Scientist: The target is the UPF0102 protein CMK02_01545 from Gammaproteobacteria: MRALARGRQAEDLAVQQVQRAGLQVLARNARFKGGELDLVALDGEQLVIIEVRARAVGRFGTAADSVTPTKQARLVRATQAWLQQQRCHQHRSIRFDVLAFDGDAPPQWIRHAFDVGGG

The starting design is a 63-residue minibinder: MKKKLSKKKRKKLERIAKEIKKFMKKDIEEYAKKHGKKPAKEEMKIYKRIFEAFMRFLAKLFQ

Backbone model:
């Protein structure tokens, strides 16, 4: 796989990594008006929204500086839209993770363990 | 030892929070226009849950 297909390759690799970690993939590339979810998975009872990045994120990779309100609002909106369609998951606590692939380096999985409303 | 967020990073997070709330308010208004009523109390709790989880996620990324 070459750099030209990194986005699609990253998504395929992300599914494999998520499944290898024991999470159940519920959806991939879910599209809604005004937003998109890369991966939705279950980690036990917790719903995990996973942003798949084809580049590493970190302090020196300008991840915080590249975060835009519009992109983040779209992710939140897509999460709401998905849950409106998936009533059986509406009771779950929610977590957002980033799974980043940077060339041939091992993937970086940034997990946020805190529950929404569950804590 | 956990580092405290800089004033600059904190202001950026507050601006992002404002924009997310603005989009969520629009989404709720669009729902109300389409359905003739606001989302149910339980659905409103989902909006709050998502917002809180996402803001914790962003705060961690900014560290």

How does it sit on the target?

Colleague: It has no reliably placed binding mode. All the structures and binding effects we discuss are computed, not measured.

Scientist: What happens with I16K and Y31F, both in the binder's first helix?

Colleague: The mutant ranks about the same, so the starting design stays. One substitution adds a charge and the other removes a hydroxyl, but neither design settles on the target, leaving no contacts to compare.

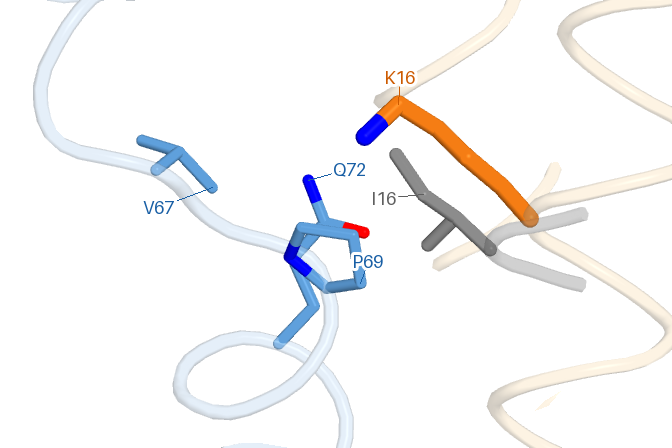
I16K near target Val67, Pro69 and Gln72, with the old side chain gray, the new one orange and target residues blue. The close-ups each come from a single predicted structure, whose polar contacts are dashed; a bond that most other predictions lack is treated as absent in the text.

Scientist: And F23M, in the same helix?

Colleague: The predicted effect is positive, and this becomes the running best. Phe23 had no dependable placement, whereas Met23 rests against Ala73 on a target helix. A flexible, unbranched side chain may fit there more easily than a rigid ring.

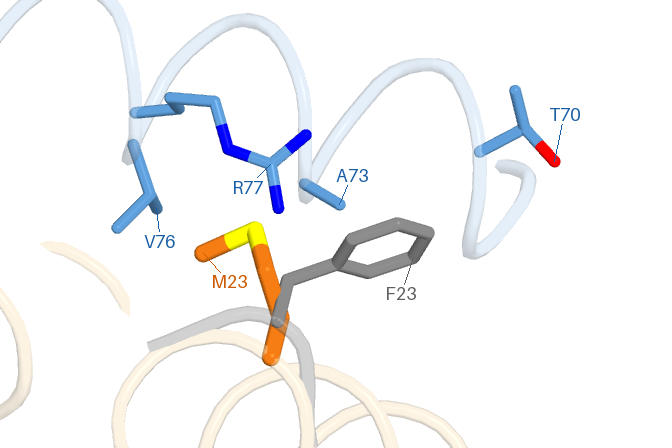
F23M with target Thr70, Ala73, Val76 and Arg77.

Scientist: What about R56Y with L61V, in the second helix?

Colleague: Computed binding is essentially unchanged, and neither is kept. Arg56 only grazes target His112, while Tyr56 lies against His112 and Val116. However, shortening Leu61 trades target Ile110 for Ala64, and binder Met24 loses Val76. The gains and losses may cancel.

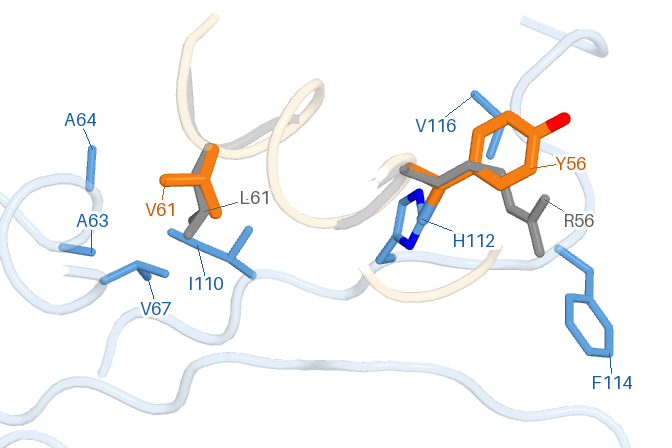
R56Y and L61V with target Ala64, Ile110, His112 and Val116.

Scientist: How do K12L and E43L fare?

Colleague: Computed binding goes up sharply, and both enter the running best. Lys12's hydrogen bond to the backbone of target Ala64 gives way to light contact between Leu12 and Val67 and Pro69. Glu43 had no stable partner, but Leu43 leans on target Gln80. Binder Ile20 and Tyr47 gain Ala73 and Val76 respectively, though Met24 loses Val76. Replacing two charges with nonpolar side chains may seat both helices better, but the credit is shared.

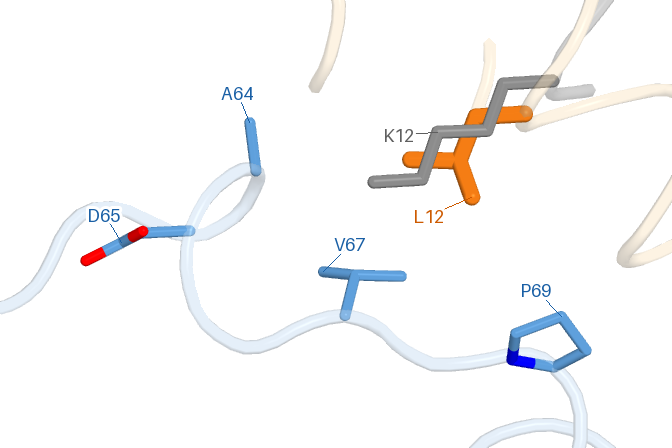
K12L with target Ala64, Val67 and Pro69.

Scientist: Suppose we combine E14D, I20V, F54L and F57I.

Colleague: The modelled interface improves, and all four are carried forward. Position 14 has no lasting contact either way, and Val20 keeps target Gln72, Ala73 and Val76. Leu54 retains Gln72, Val76 and Phe96 but drops Leu75. Ile57 keeps Phe96, exchanging Asp97 and Val98 for Ile110. Binder Met24 regains Val76, and Lys60 reaches Ile110 and hydrogen-bonds to Arg111's backbone, while Ile50 loses Leu83. Smaller side chains may let the binder nestle closer, though no substitution is isolated.

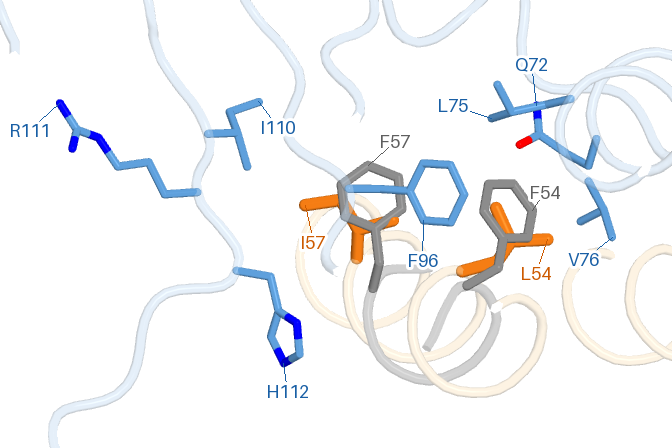
F54L and F57I with target Gln72, Val76, Phe96 and Ile110.

Scientist: What do L12I, R49E, A53G and L58F do?

Colleague: This is a much poorer predicted binder, with no reliable placement. In the running best, Arg49 hydrogen-bonds to the backbone of target Gln90 and Arg92 and lies on Ile94. Ala53 covers Ile94 and Phe96, Leu58 meets Gln72, and Leu12 brushes Val67 and Pro69. Glutamate cannot donate arginine's hydrogen bonds, and glycine tends to weaken helices, but any of the four could contribute.

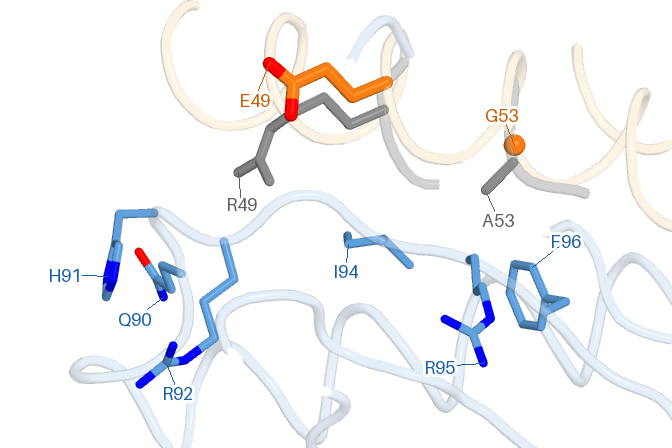
R49E and A53G laid onto the earlier pose, with target Gln90, Arg92, Ile94 and Phe96.

Scientist: And Y47E by itself?

Colleague: It ranks worse and is dropped. Tyr47 spans target Val76 and Gln80, while Glu47 reaches only Gln80. Binder Leu54 also loses Val76, although Leu43 gains Gln84 and a backbone hydrogen bond to Gln80. The ring probably covers the nonpolar valine in a way glutamate cannot.

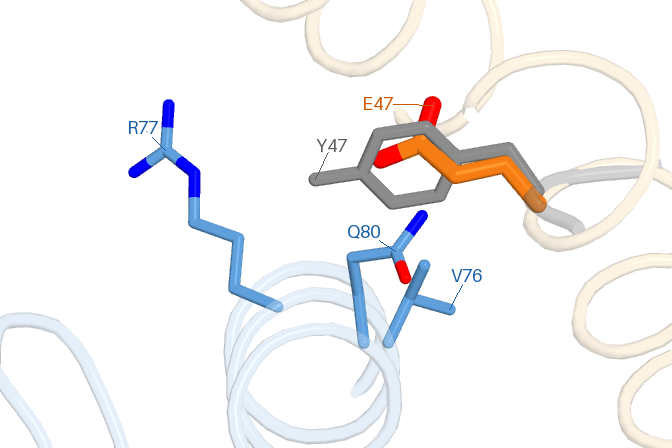
Y47E with target Val76, Arg77 and Gln80.

Scientist: How about E19R with Y47F?

Colleague: The predicted effect is neutral, so the running best stands. Phe47 keeps both of tyrosine's partners, suggesting that the ring matters more than the hydroxyl. Arg19 touches target Pro69, as Glu19 does, and adds a hydrogen bond to Thr70. Binder Leu54 loses Val76.

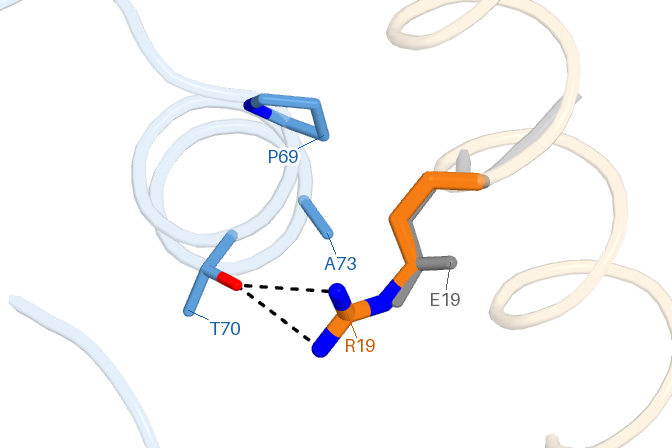
E19R with target Pro69, Thr70 and Ala73.

Scientist: Where do L12R, R15I, I46S and A53E leave us?

Colleague: The mutant ranks about level and is not adopted. Arg12 replaces light contact with hydrogen bonds to the backbone of target Ala64 and Val67, and position 15 still skims Pro69. Ser46 swaps several glancing contacts for a hydrogen bond to Gln80. Glu53 keeps Ile94 and Phe96, so alanine is apparently not essential. Binder Leu58 gains Val67, Leu61 leaves Val98 and Ile110 for Ala64, and Leu54 loses Val76. New polar bonds may offset lost packing.

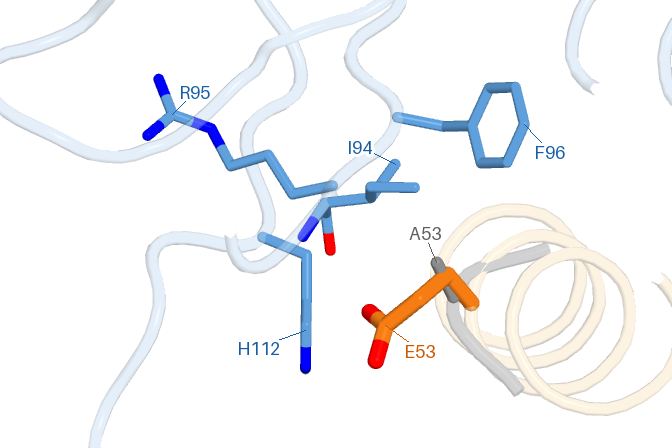
A53E with target Ile94, Phe96 and His112.

Scientist: What does I57E do?

Colleague: Computed binding goes down steeply, and Ile57 stays. It sits on target Phe96 and Ile110, whereas Glu57 keeps Phe96 but trades Ile110 for His112, forming a hydrogen bond there. Binder Ile50 loses Phe96, Arg56 loses His112 and Lys60 loses Ile110. One hydrogen bond seems poor compensation for putting a charge on this hydrophobic patch.

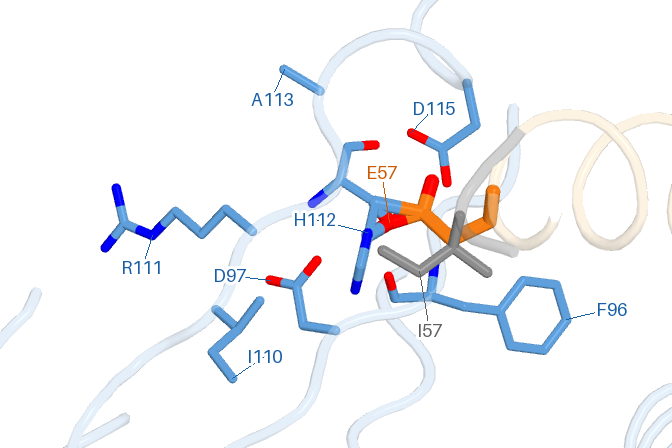
I57E with target Phe96, Ile110 and His112.

Scientist: And I57E together with D27E?

Colleague: The modelled interface deteriorates, though less severely, and the pair is dropped. Glu27 preserves Asp27's salt bridge to target Arg77 and adds packing against it. Glu57 again exchanges Ile110 for His112. Binder Lys60 loses Ile110 and its Arg111 hydrogen bond, Leu54 loses Val76, and Ile50 gains Leu83. The longer acid at 27 may soften the damage.

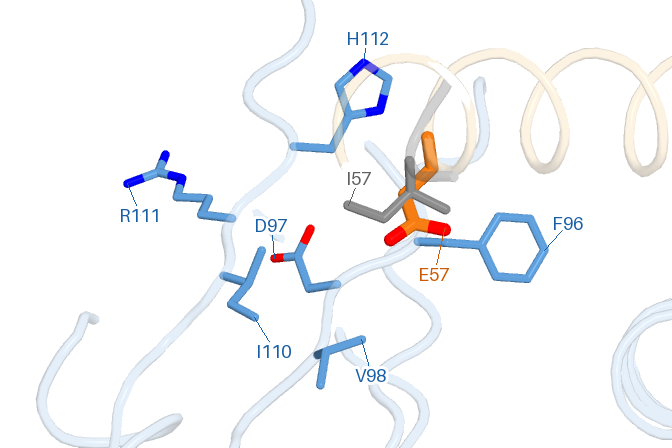
I57E with target Phe96, Val98, Ile110 and His112.

Scientist: What comes of E19D and L54Y?

Colleague: The predicted effect is strongly negative, and the mutant has no settled position. Glu19 had rested on target Pro69, and Leu54 among Gln72, Val76 and Phe96. Earlier designs accommodate phenylalanine at 54, so tyrosine's hydroxyl may be the difficulty, but the shorter Asp19 could also matter.

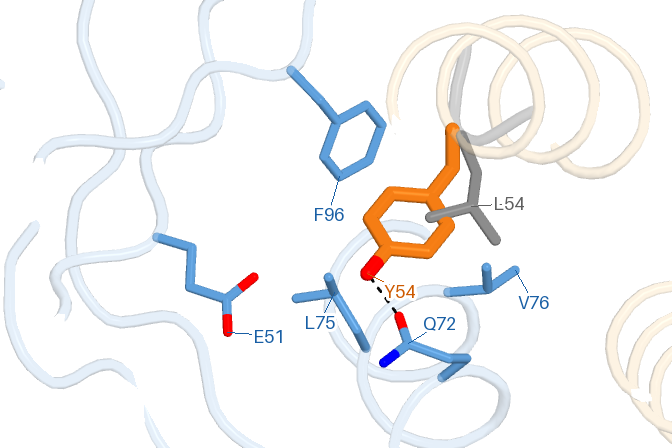
L54Y with target Gln72, Leu75, Val76 and Phe96.

Scientist: And M24F, in the first helix?

Colleague: That makes a poorer predicted binder, so Met24 remains. Methionine touches target Val76, but Phe24 finds no consistent partner, and binder Leu54 loses Val76 too. The rigid ring probably fits this space badly.

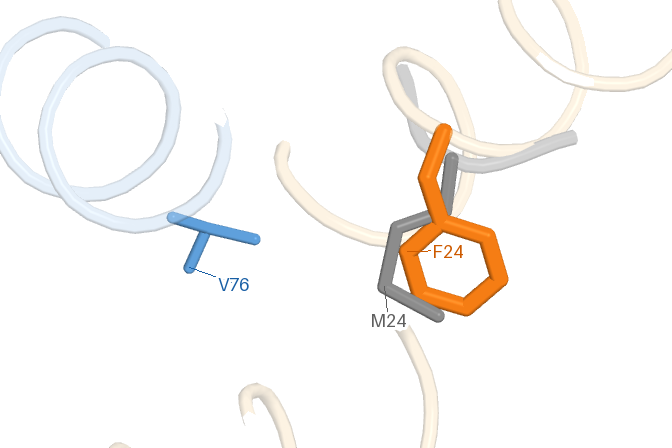
M24F with target Val76.

Scientist: How does L12F with R49Y turn out?

Colleague: It ranks far worse, and the binder no longer docks convincingly. Leu12's contacts are slight, while Arg49 bonds to two target backbone groups. Tyrosine is unlikely to reproduce that arrangement, though Phe12 may share the blame.

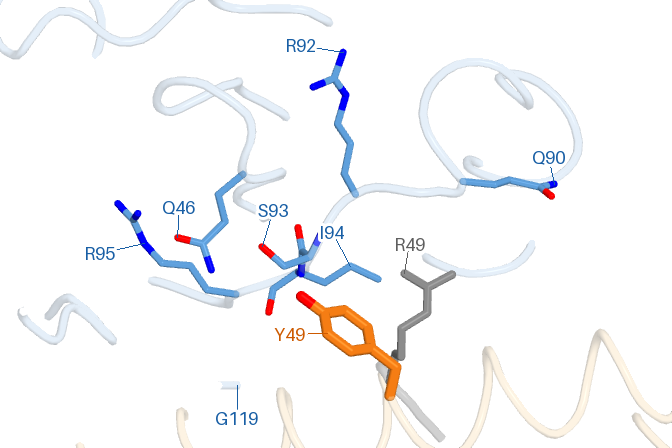
R49Y laid onto the earlier pose, with target Gln90, Arg92 and Ile94.

Scientist: What about I16S and R49N?

Colleague: Computed binding goes down a long way, so neither stays. Ile16 touches target Pro69 and Gln72, but Ser16 keeps only Pro69. Asn49 holds none of arginine's contacts. Binder Val20 also loses Ala73 and Val76, and Leu54 loses Val76. Both new side chains may simply be too short.

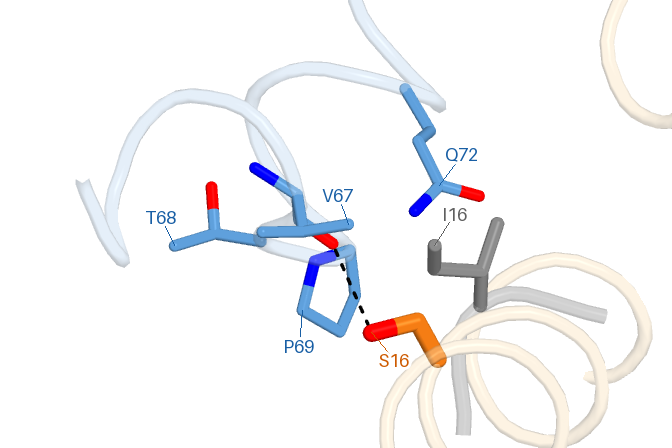
I16S with target Val67, Pro69 and Gln72.

Scientist: And R49Q with L54V?

Colleague: The modelled interface deteriorates badly, leaving no trustworthy pose. Glutamine lacks arginine's reach toward target Gln90 and Arg92, and valine may underfill Leu54's space beside Val76 and Phe96. Every mutant replacing Arg49 ranks far worse, although each carries another substitution too.

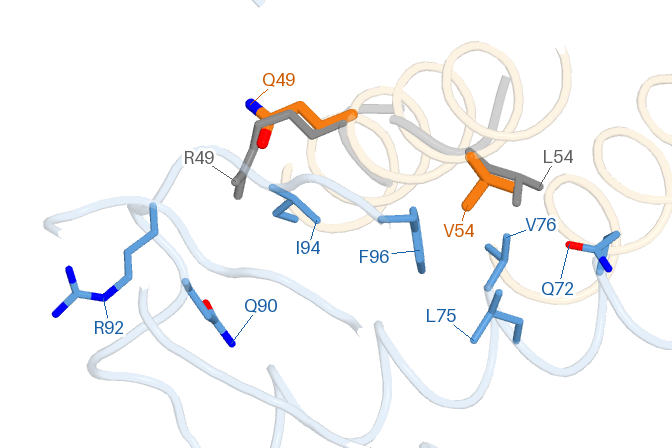
L54V and R49Q laid onto the earlier pose, with target Val76, Gln90, Arg92 and Phe96.

Scientist: What happens with M24I?

Colleague: Computed binding holds steady, and the running best is retained. Ile24 meets target Val76 just as methionine does, though binder Lys60 loses its Arg111 hydrogen bond. Either aliphatic side chain seems to suit this position.

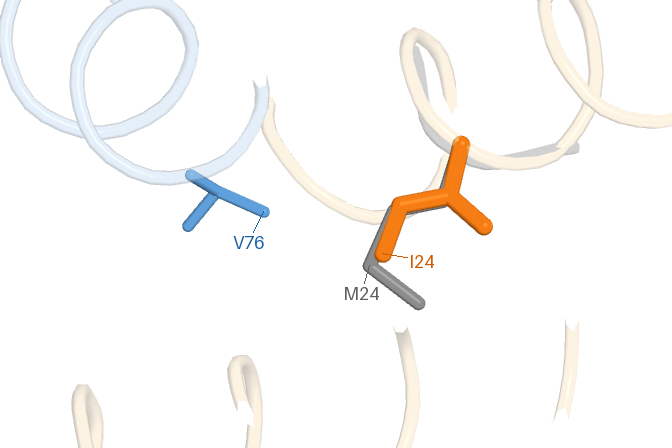
M24I with target Val76.

Scientist: Which design is best overall?

Colleague: The one carrying K12L, E14D, I20V, F23M, E43L, F54L and F57I. It ranks far better than the start and has a confidently predicted interface: MKKKLSKKKRKLLDRIAKEVKKMMKKDIEEYAKKHGKKPAKELMKIYKRIFEALMRILAKLFQ

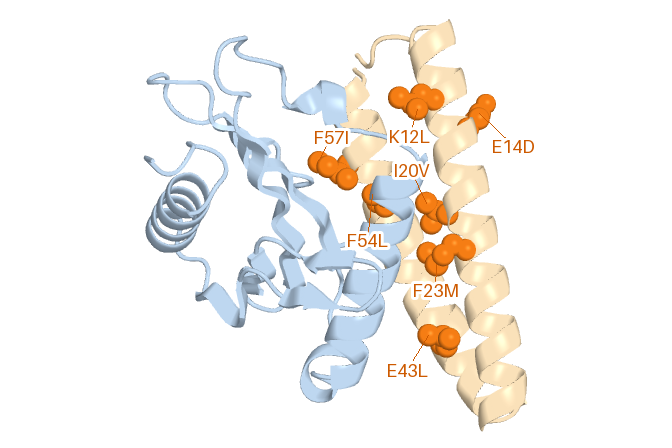
The final complex, with the target pale blue, the binder pale orange and side chains differing from the start as orange spheres.

Scientist: So what does this target want from a binder?

Colleague: The predictions favor nonpolar coverage of the target helix around Ala73 and Val76, and of strand residues Ile94, Phe96 and Ile110. Binder Ile16, Val20, Met23 and methionine or isoleucine at 24 cover the helix, helped by Leu43 and an aromatic ring at 47. Ile50 and Leu54 bridge Val76 and Phe96, while Ala53, Ile57 and Leu61 lie on the strands.

Around that core, they favor Arg49 bonding to the backbone of target Gln90 and Arg92, an acid at 27 facing Arg77, and Lys60 reaching Arg111. They disfavor glutamate at 47 or 57 and phenylalanine at 24. Less certainly, since these substitutions never occur alone, they argue against replacing Arg49, shrinking Ile16 to serine, or putting tyrosine or valine at 54.